Biochemist: The target is the molybdopterin synthase sulfur carrier subunit from an unclassified Chloroflexota.

Target sequence: MIVHVRLHTTLRKETPQGVIDRLDLELEPGATVAEVLARLEIRPRGGSVLMAVNGKLVKGDHGLDDGDELRLVPSVSGG

Starting antibody Fv, numbered sequentially along each chain: VH: EVQLVQSGAEVKKPGSSVKVSCKASGGSISDFSVNWVRQAPGQGLEWMGGIDPYYNVANYAQKFQGRVTITADESTSTAYMELSSLRSEDTAVYFCARLDEESGFALDIWGQGTMVTVSS VL: QSVLTQPPSASGTPGLRVTISCSGSSSYTENMSMNWYQHLPGTAPKLLIHSNSERPSGVPDRFSGSKSGTSASLAISGLQSEDEADYYCAALDIIRNRVVFGGGTKLTVL

Computed backbone of the complex, before any changes:
Amino acid sequence: MIVHVRLHTTLRKETPQGVIDRLDLELEPGATVAEVLARLEIRPRGGSVLMAVNGKLVKGDHGLDDGDELRLVPSVSGG
Amino acid sequence: EVQLVQSGAEVKKPGSSVKVSCKASGGSISDFSVNWVRQAPGQGLEWMGGIDPYYNVANYAQKFQGRVTITADESTSTAYMELSSLRSEDTAVYFCARLDEESGFALDIWGQGTMVTVSS
Amino acid sequence: QSVLTQPPSASGTPGLRVTISCSGSSSYTENMSMNWYQHLPGTAPKLLIHSNSERPSGVPDRFSGSKSGTSASLAISGLQSEDEADYYCAALDIIRNRVVFGGGTKLTVL
Repeated sequence: MIVHVRLHTTLRKETPQGVIDRLDLELEPGATVAEVLARLEIRPRGGSVLMAVNGKLVKGDHGLDDGDELRLVPSVSGG
Repeated sequence: EVQLVQSGAEVKKPGSSVKVSCKASGGSISDFSVNWVRQAPGQGLEWMGGIDPYYNVANYAQKFQGRVTITADESTSTAYMELSSLRSEDTAVYFCARLDEESGFALDIWGQGTMVTVSS
Repeated sequence: QSVLTQPPSASGTPGLRVTISCSGSSSYTENMSMNWYQHLPGTAPKLLIHSNSERPSGVPDRFSGSKSGTSASLAISGLQSEDEADYYCAALDIIRNRVVFGGGTKLTVL
């Protein structure tokens, strides 16, 4: 299945080809948001990541479906 | 800095299993994903799979799906790779390596390797 | 077919420059960050280049990498006898959740 991932602010990936703020990932049926976080190596230490599937806030154990849009937003970065 | 130290060489019979350990020192294994790569004699490097210990999520190369199990024990900072139903073609050196997102998702730190010999 | 293709061998003369190519087999490889490993028999592989052209600390500046589209290259200037090794290009295919290695290039220093 394909999931459309949108990465916001500091979660965007810097590459030699530029900043990546969106990815279409191939996932096994029954994959969860946590599996996407693992693949992108997003490990919130002392903060959190807001996760929305098709505009609805979810937790890491939320199951994904083909064509879902997953938005990942860091929690407030301290300053 | 982080170092990866693997278990010692093993000699196995066909049809048995092997479990290779990979201990992280100088850092926590839950800070990175651990990947397993092997090289059979006269062959190139071959990725087998990996684990993210923070999420406890493993993934496997299609060739090894169903024969390989990759696990981690955060309390001992150790990852394990178990390969079952061994054949002579599984004779290889097995490496664990850290995958570093900041370095272009490169395998920047490698264990010393574990020779596994499968003989009939 | 291999996702990343390398020549099986290359040779160079001490003091001169050699290049090792790595070609991606399809257009999606344009977006991969290419990494290069040196592998001396009996040792663990060593990361030489990451992110197409970046050298980790401790890697001499005579090693350089480049990438244009689906094609990547490792260059070694001032070639030394200890550079005789196997060289692998590699990348994370994050979309398909796999690490991909080229077939490797055996470099001989003559």

Structural biologist: The structures and binding changes here are all computational predictions, with no measurement to confirm them.

Biochemist: Tell me plainly whether H:V57I, H:E101D and L:S33G together help or harm binding.

Structural biologist: They are predicted to help greatly, so this becomes the parent sequence. In CDR-H2, H:I57 packs against target A34 and E35, where valine met E35 and A38. In CDR-H3, the shorter H:D101 stays against target E41, a like charge, but loses the salt bridge to K13 in this model. L:G33 only grazes target P16, while neighbouring L:M32 gains contact with T15. No single mutation can take the credit.

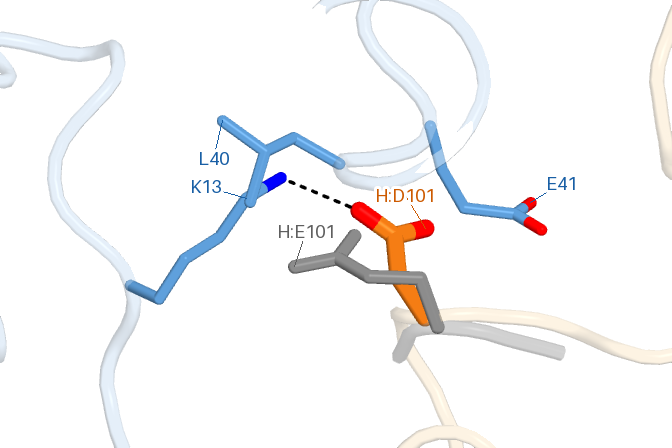
H:E101D beside target K13, L40 and E41, with the old side chain gray, the new one orange and target residues blue. These views use one predicted model apiece and draw its polar contacts as dashes; the discussion ignores those that don't recur across predictions.

Biochemist: How would you categorise H:F32D?

Structural biologist: Affinity-reducing, by prediction. This CDR-H1 phenylalanine only brushes target R43. The aspartate sits near target E41, and H:Y54 loses its hydrogen bond to the P44 backbone. Repulsion between the acids is a plausible cause.

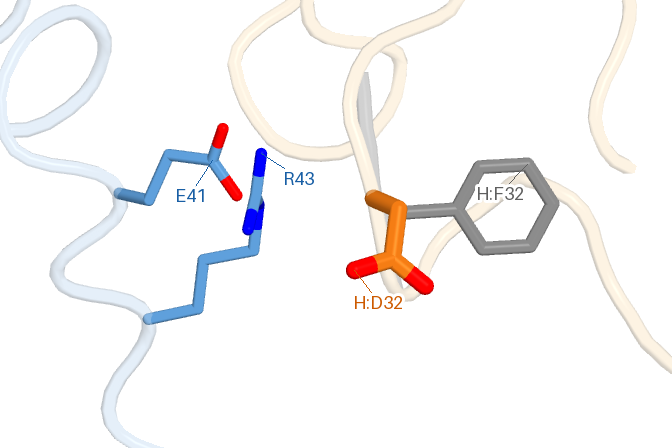
H:F32D with target E41 and R43.

Biochemist: Rate H:Y55M for affinity.

Structural biologist: Strongly negative in the prediction. The CDR-H2 tyrosine lies against A34, L37 and A38 on the target's helix and hydrogen bonds to the I42 backbone. Methionine yields no reliable bound model, so I can only infer that a flexible chain replaces the flat ring poorly.

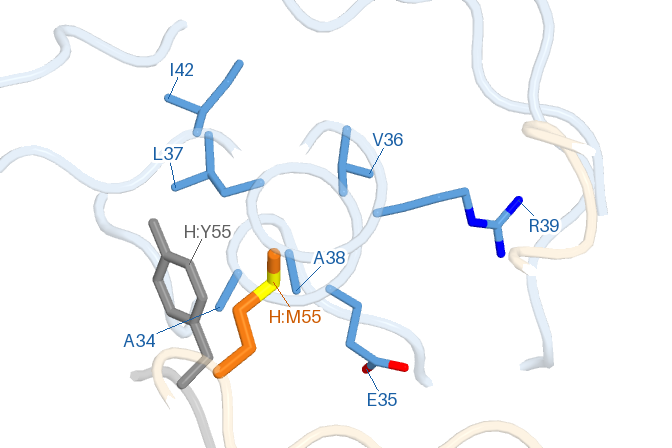
H:Y55M laid onto the parent's pose, with target A34, L37, A38 and I42.

Biochemist: I only have budget for improvements. Does H:Y55F qualify?

Structural biologist: It doesn't; predicted binding is about flat. Phenylalanine gives up the hydrogen bond but keeps the helix contacts and also packs against target I42, R43 and P44. That suggests the ring matters more than its hydroxyl. We keep the tyrosine.

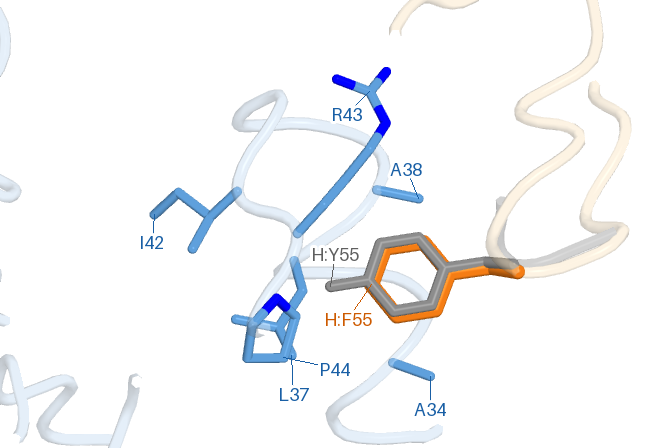
H:Y55F among target A34, L37, A38, I42, R43 and P44.

Biochemist: Does H:Y54F, next door, help or harm?

Structural biologist: Neither, really, in the model. The ring still rests on target R43 and P44, though the hydrogen bond to the P44 backbone goes, as does the contact of L:M32 with T15. This hydroxyl also looks dispensable, but the parent stays.

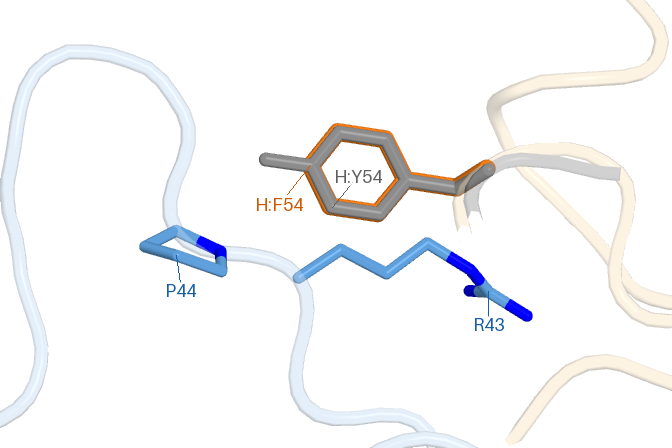
H:Y54F with target R43 and P44.

Biochemist: Which category fits H:D52E with H:Y55I and L:N52T?

Structural biologist: Strongly affinity-reducing, as computed. H:E52 keeps the contact with target A38 and the salt bridge to R43, but comes close to acidic E41. H:I55 holds A34 and A38 while losing L37 and the I42 hydrogen bond. In CDR-L2, L:T52 packs on target P16 as asparagine did. Losing the ring would fit the methionine result, but these mutations aren't separated.

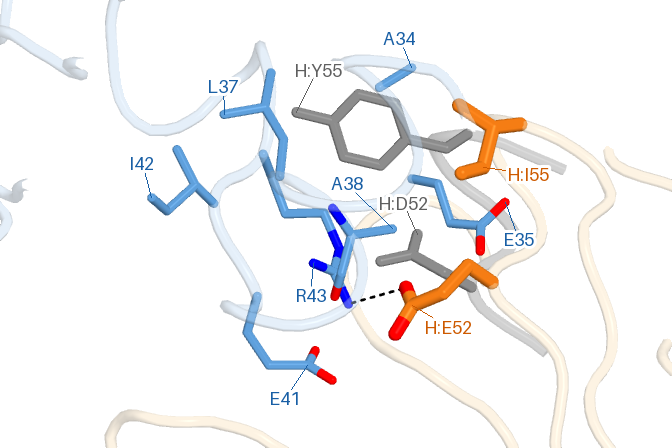
H:Y55I and H:D52E with target A34, L37, A38, E41, I42 and R43.

Biochemist: What rating do H:Y54A, H:L99I and H:F105W get together?

Structural biologist: Very negative, most likely. H:A54 hardly reaches target R43 and P44 and cannot make the tyrosine's hydrogen bond. In CDR-H3, H:I99 largely withdraws from target E41, which leucine packed against, while H:W105 keeps phenylalanine's contacts with K13 and E41 and adds L40. Lost packing may outweigh that addition, though I can't apportion the blame.

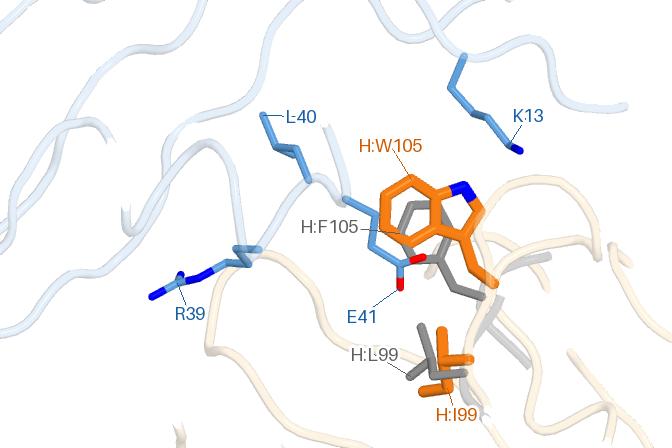
H:F105W and H:L99I with target K13, R39, L40 and E41.

Biochemist: Would H:D31E earn a place in my budget?

Structural biologist: No; computed binding hardly moves. Both acids form a salt bridge from CDR-H1 to target R45 and a backbone hydrogen bond to R43. Glutamate adds packing and a backbone hydrogen bond with R45 for no evident gain, so either length seems to serve. Aspartate stays.

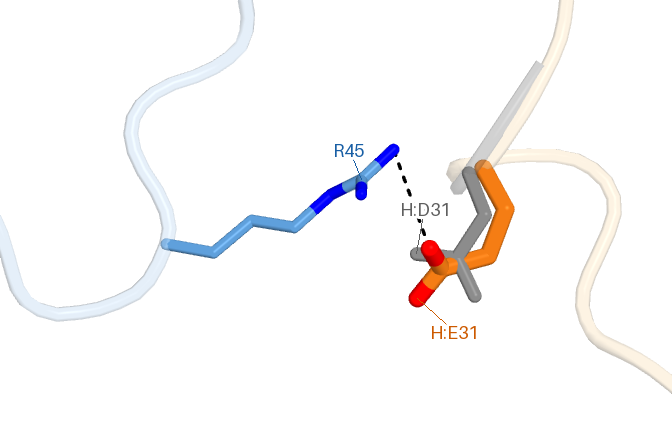
H:D31E with target R45.

Biochemist: Plainly, do H:Y54M, H:F105T and L:N52I together help or harm?

Structural biologist: They are predicted to do great harm. No trustworthy pose emerges, so the new contacts are unknown. The variant removes one ring from target R43 and P44, another from K13 and E41, and the asparagine from P16. Any of those losses could contribute.

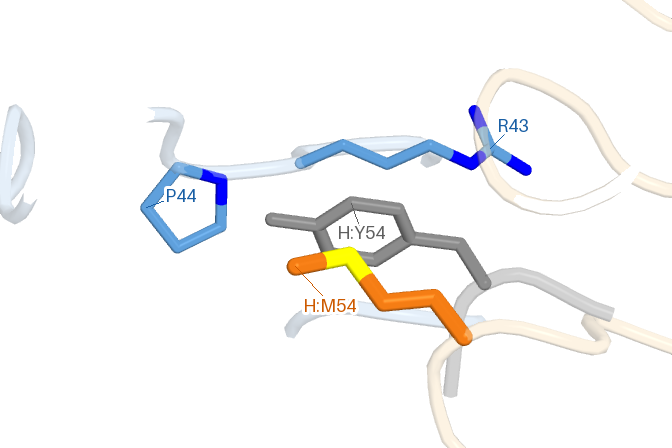
H:Y54M with target R43 and P44.

Biochemist: Categorise L:Y28R for me.

Structural biologist: Affinity-enhancing, by prediction, and it joins the parent sequence. Neither residue at this CDR-L1 position touches the target consistently. L:R96 gains packing against target E26, and extra positive charge might suit that acid, but the contacts don't really explain the gain.

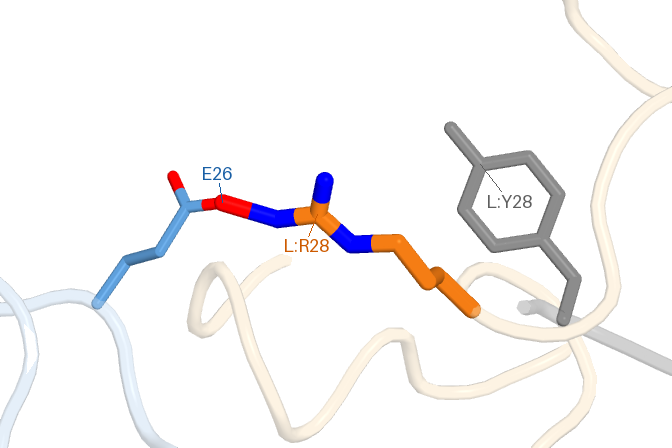
L:Y28R with target E26, the earlier binder laid onto the new pose.

Biochemist: Is L:M32S positive, negative or null?

Structural biologist: Strongly negative, the model says. Methionine reaches from CDR-L1 to pack against target T15, whereas serine makes no lasting contact. A small polar side chain probably leaves that part of the target's loop uncovered.

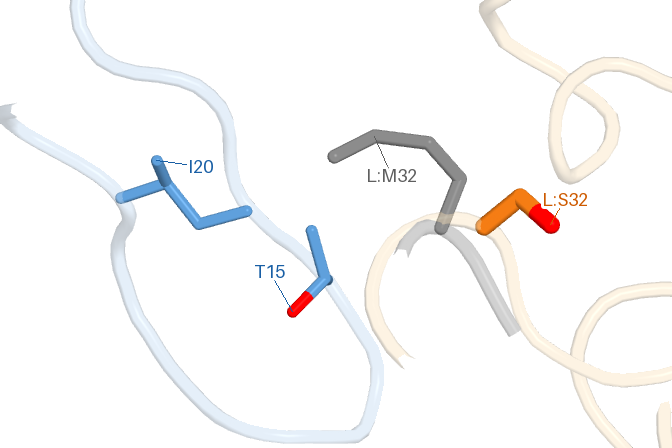
L:M32S with target T15 and I20.

Biochemist: Does H:D52S qualify as an improvement?

Structural biologist: It qualifies; predicted binding goes up, and the parent sequence takes it on. Serine keeps the contact with target A38 but gives up the salt bridge to R43. H:S30 and H:Y54 also lose contacts with target R45, and L:R96 its added packing on E26. Those losses can't explain a gain. My inference is that an acid here sits uncomfortably near target E41, as the glutamate did, and removing it is worth more than the bridge.

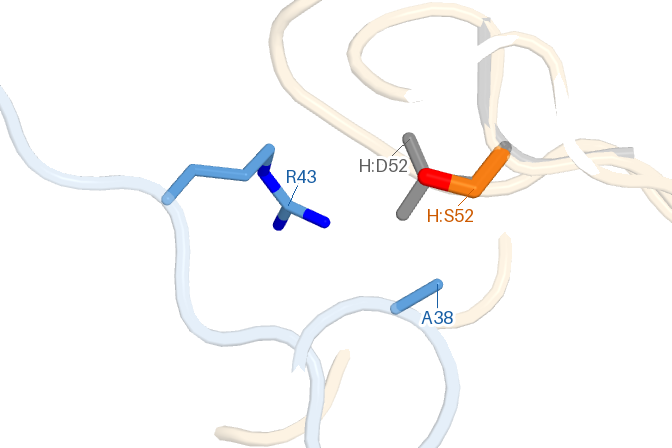
H:D52S with target A38 and R43.

Biochemist: Does L:N52I on its own help or harm?

Structural biologist: It harms predicted binding badly. Asparagine packs against target P16, while isoleucine meets Q17 instead. A branched hydrophobic side chain may fit this loop poorly. Threonine, also branched, appeared in a much weaker variant too, although it kept P16 and came with other mutations.

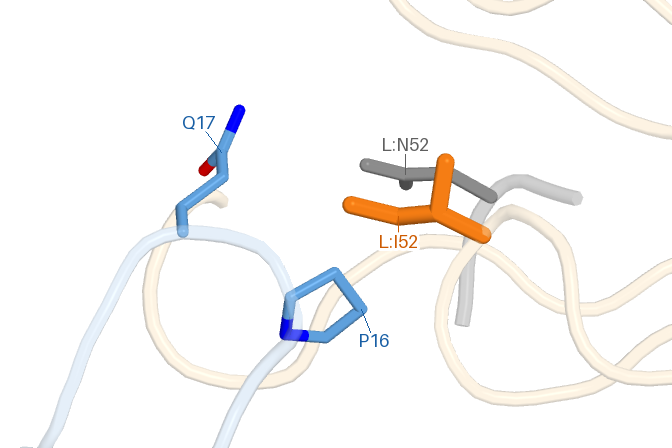
L:N52I with target P16 and Q17.

Biochemist: What category is L:R96S?

Structural biologist: Sharply affinity-reducing, as modelled. The CDR-L3 arginine forms a salt bridge with E26 on a target strand. Serine has neither the charge nor the reach, and the variant has no dependable pose, which suggests this bridge is an anchor.

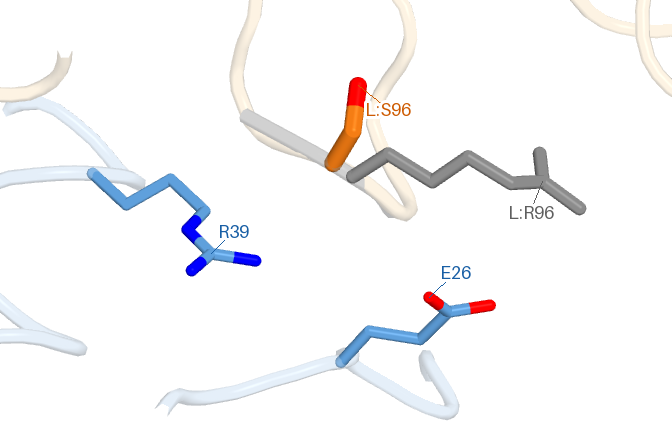
L:R96S laid onto the parent's pose, with target E26 and R39.

Biochemist: Rate the combination of H:S30H, L:N31L and L:S51N.

Structural biologist: Null, most likely, so the parent stands. H:H30 skims target R43, much as serine skimmed R43 and R45. L:L31 keeps the packing on target I20 but loses a backbone hydrogen bond to T15, and L:N51 loosens the contact with P16. These positions may be tolerant, or the effects may cancel.

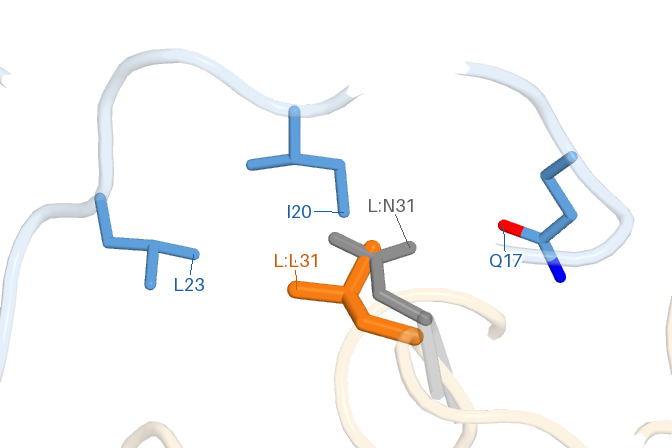
L:N31L with target Q17, I20 and L23.

Biochemist: Which design comes out best overall?

Structural biologist: The one carrying H:V57I, H:E101D, H:D52S, L:S33G and L:Y28R. It is predicted to bind far better than the start, with a confidently modelled interface.

Final sequence: VH: EVQLVQSGAEVKKPGSSVKVSCKASGGSISDFSVNWVRQAPGQGLEWMGGISPYYNIANYAQKFQGRVTITADESTSTAYMELSSLRSEDTAVYFCARLDDESGFALDIWGQGTMVTVSS VL: QSVLTQPPSASGTPGLRVTISCSGSSSRTENMGMNWYQHLPGTAPKLLIHSNSERPSGVPDRFSGSKSGTSASLAISGLQSEDEADYYCAALDIIRNRVVFGGGTKLTVL

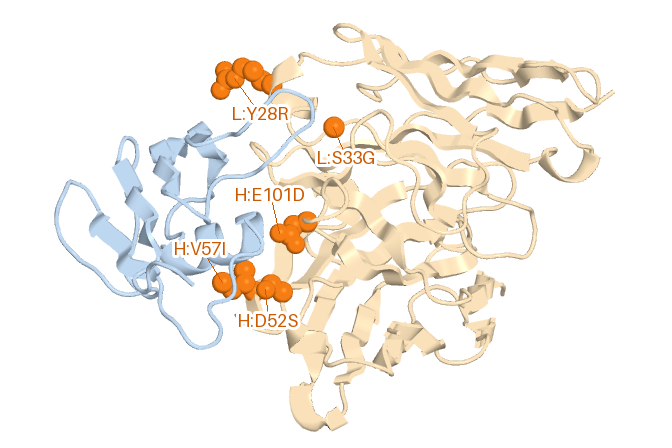
The whole final complex, with the target pale blue, the binder pale orange and side chains that differ from the start as orange spheres.

Biochemist: So what does this target want from a binder?

Structural biologist: The predictions favor aromatic rings at H:54, against target R43 and P44, and at H:55, against the helix at L37 and A38. Tyrosine or phenylalanine serves at either, tested one at a time. They favor small, neutral serine at H:52 and accept either acid at H:31, facing target R45. In the light chain they favor arginine at L:96 for target E26, methionine at L:32 for T15 and asparagine at L:52 for P16, plus arginine at L:28 for unclear reasons.

The final model also has H:I57 on the helix, H:L99 and H:F105 against target E41, H:D101 bridging to K13, and the backbones of L:I94 and L:I95 bonding to R39, though no variant isolates their worth.

The predictions argue against acids at H:32 or H:52 near target E41, giving up the CDR-H2 rings, shrinking L:M32 or L:R96 to serine, and isoleucine at L:52.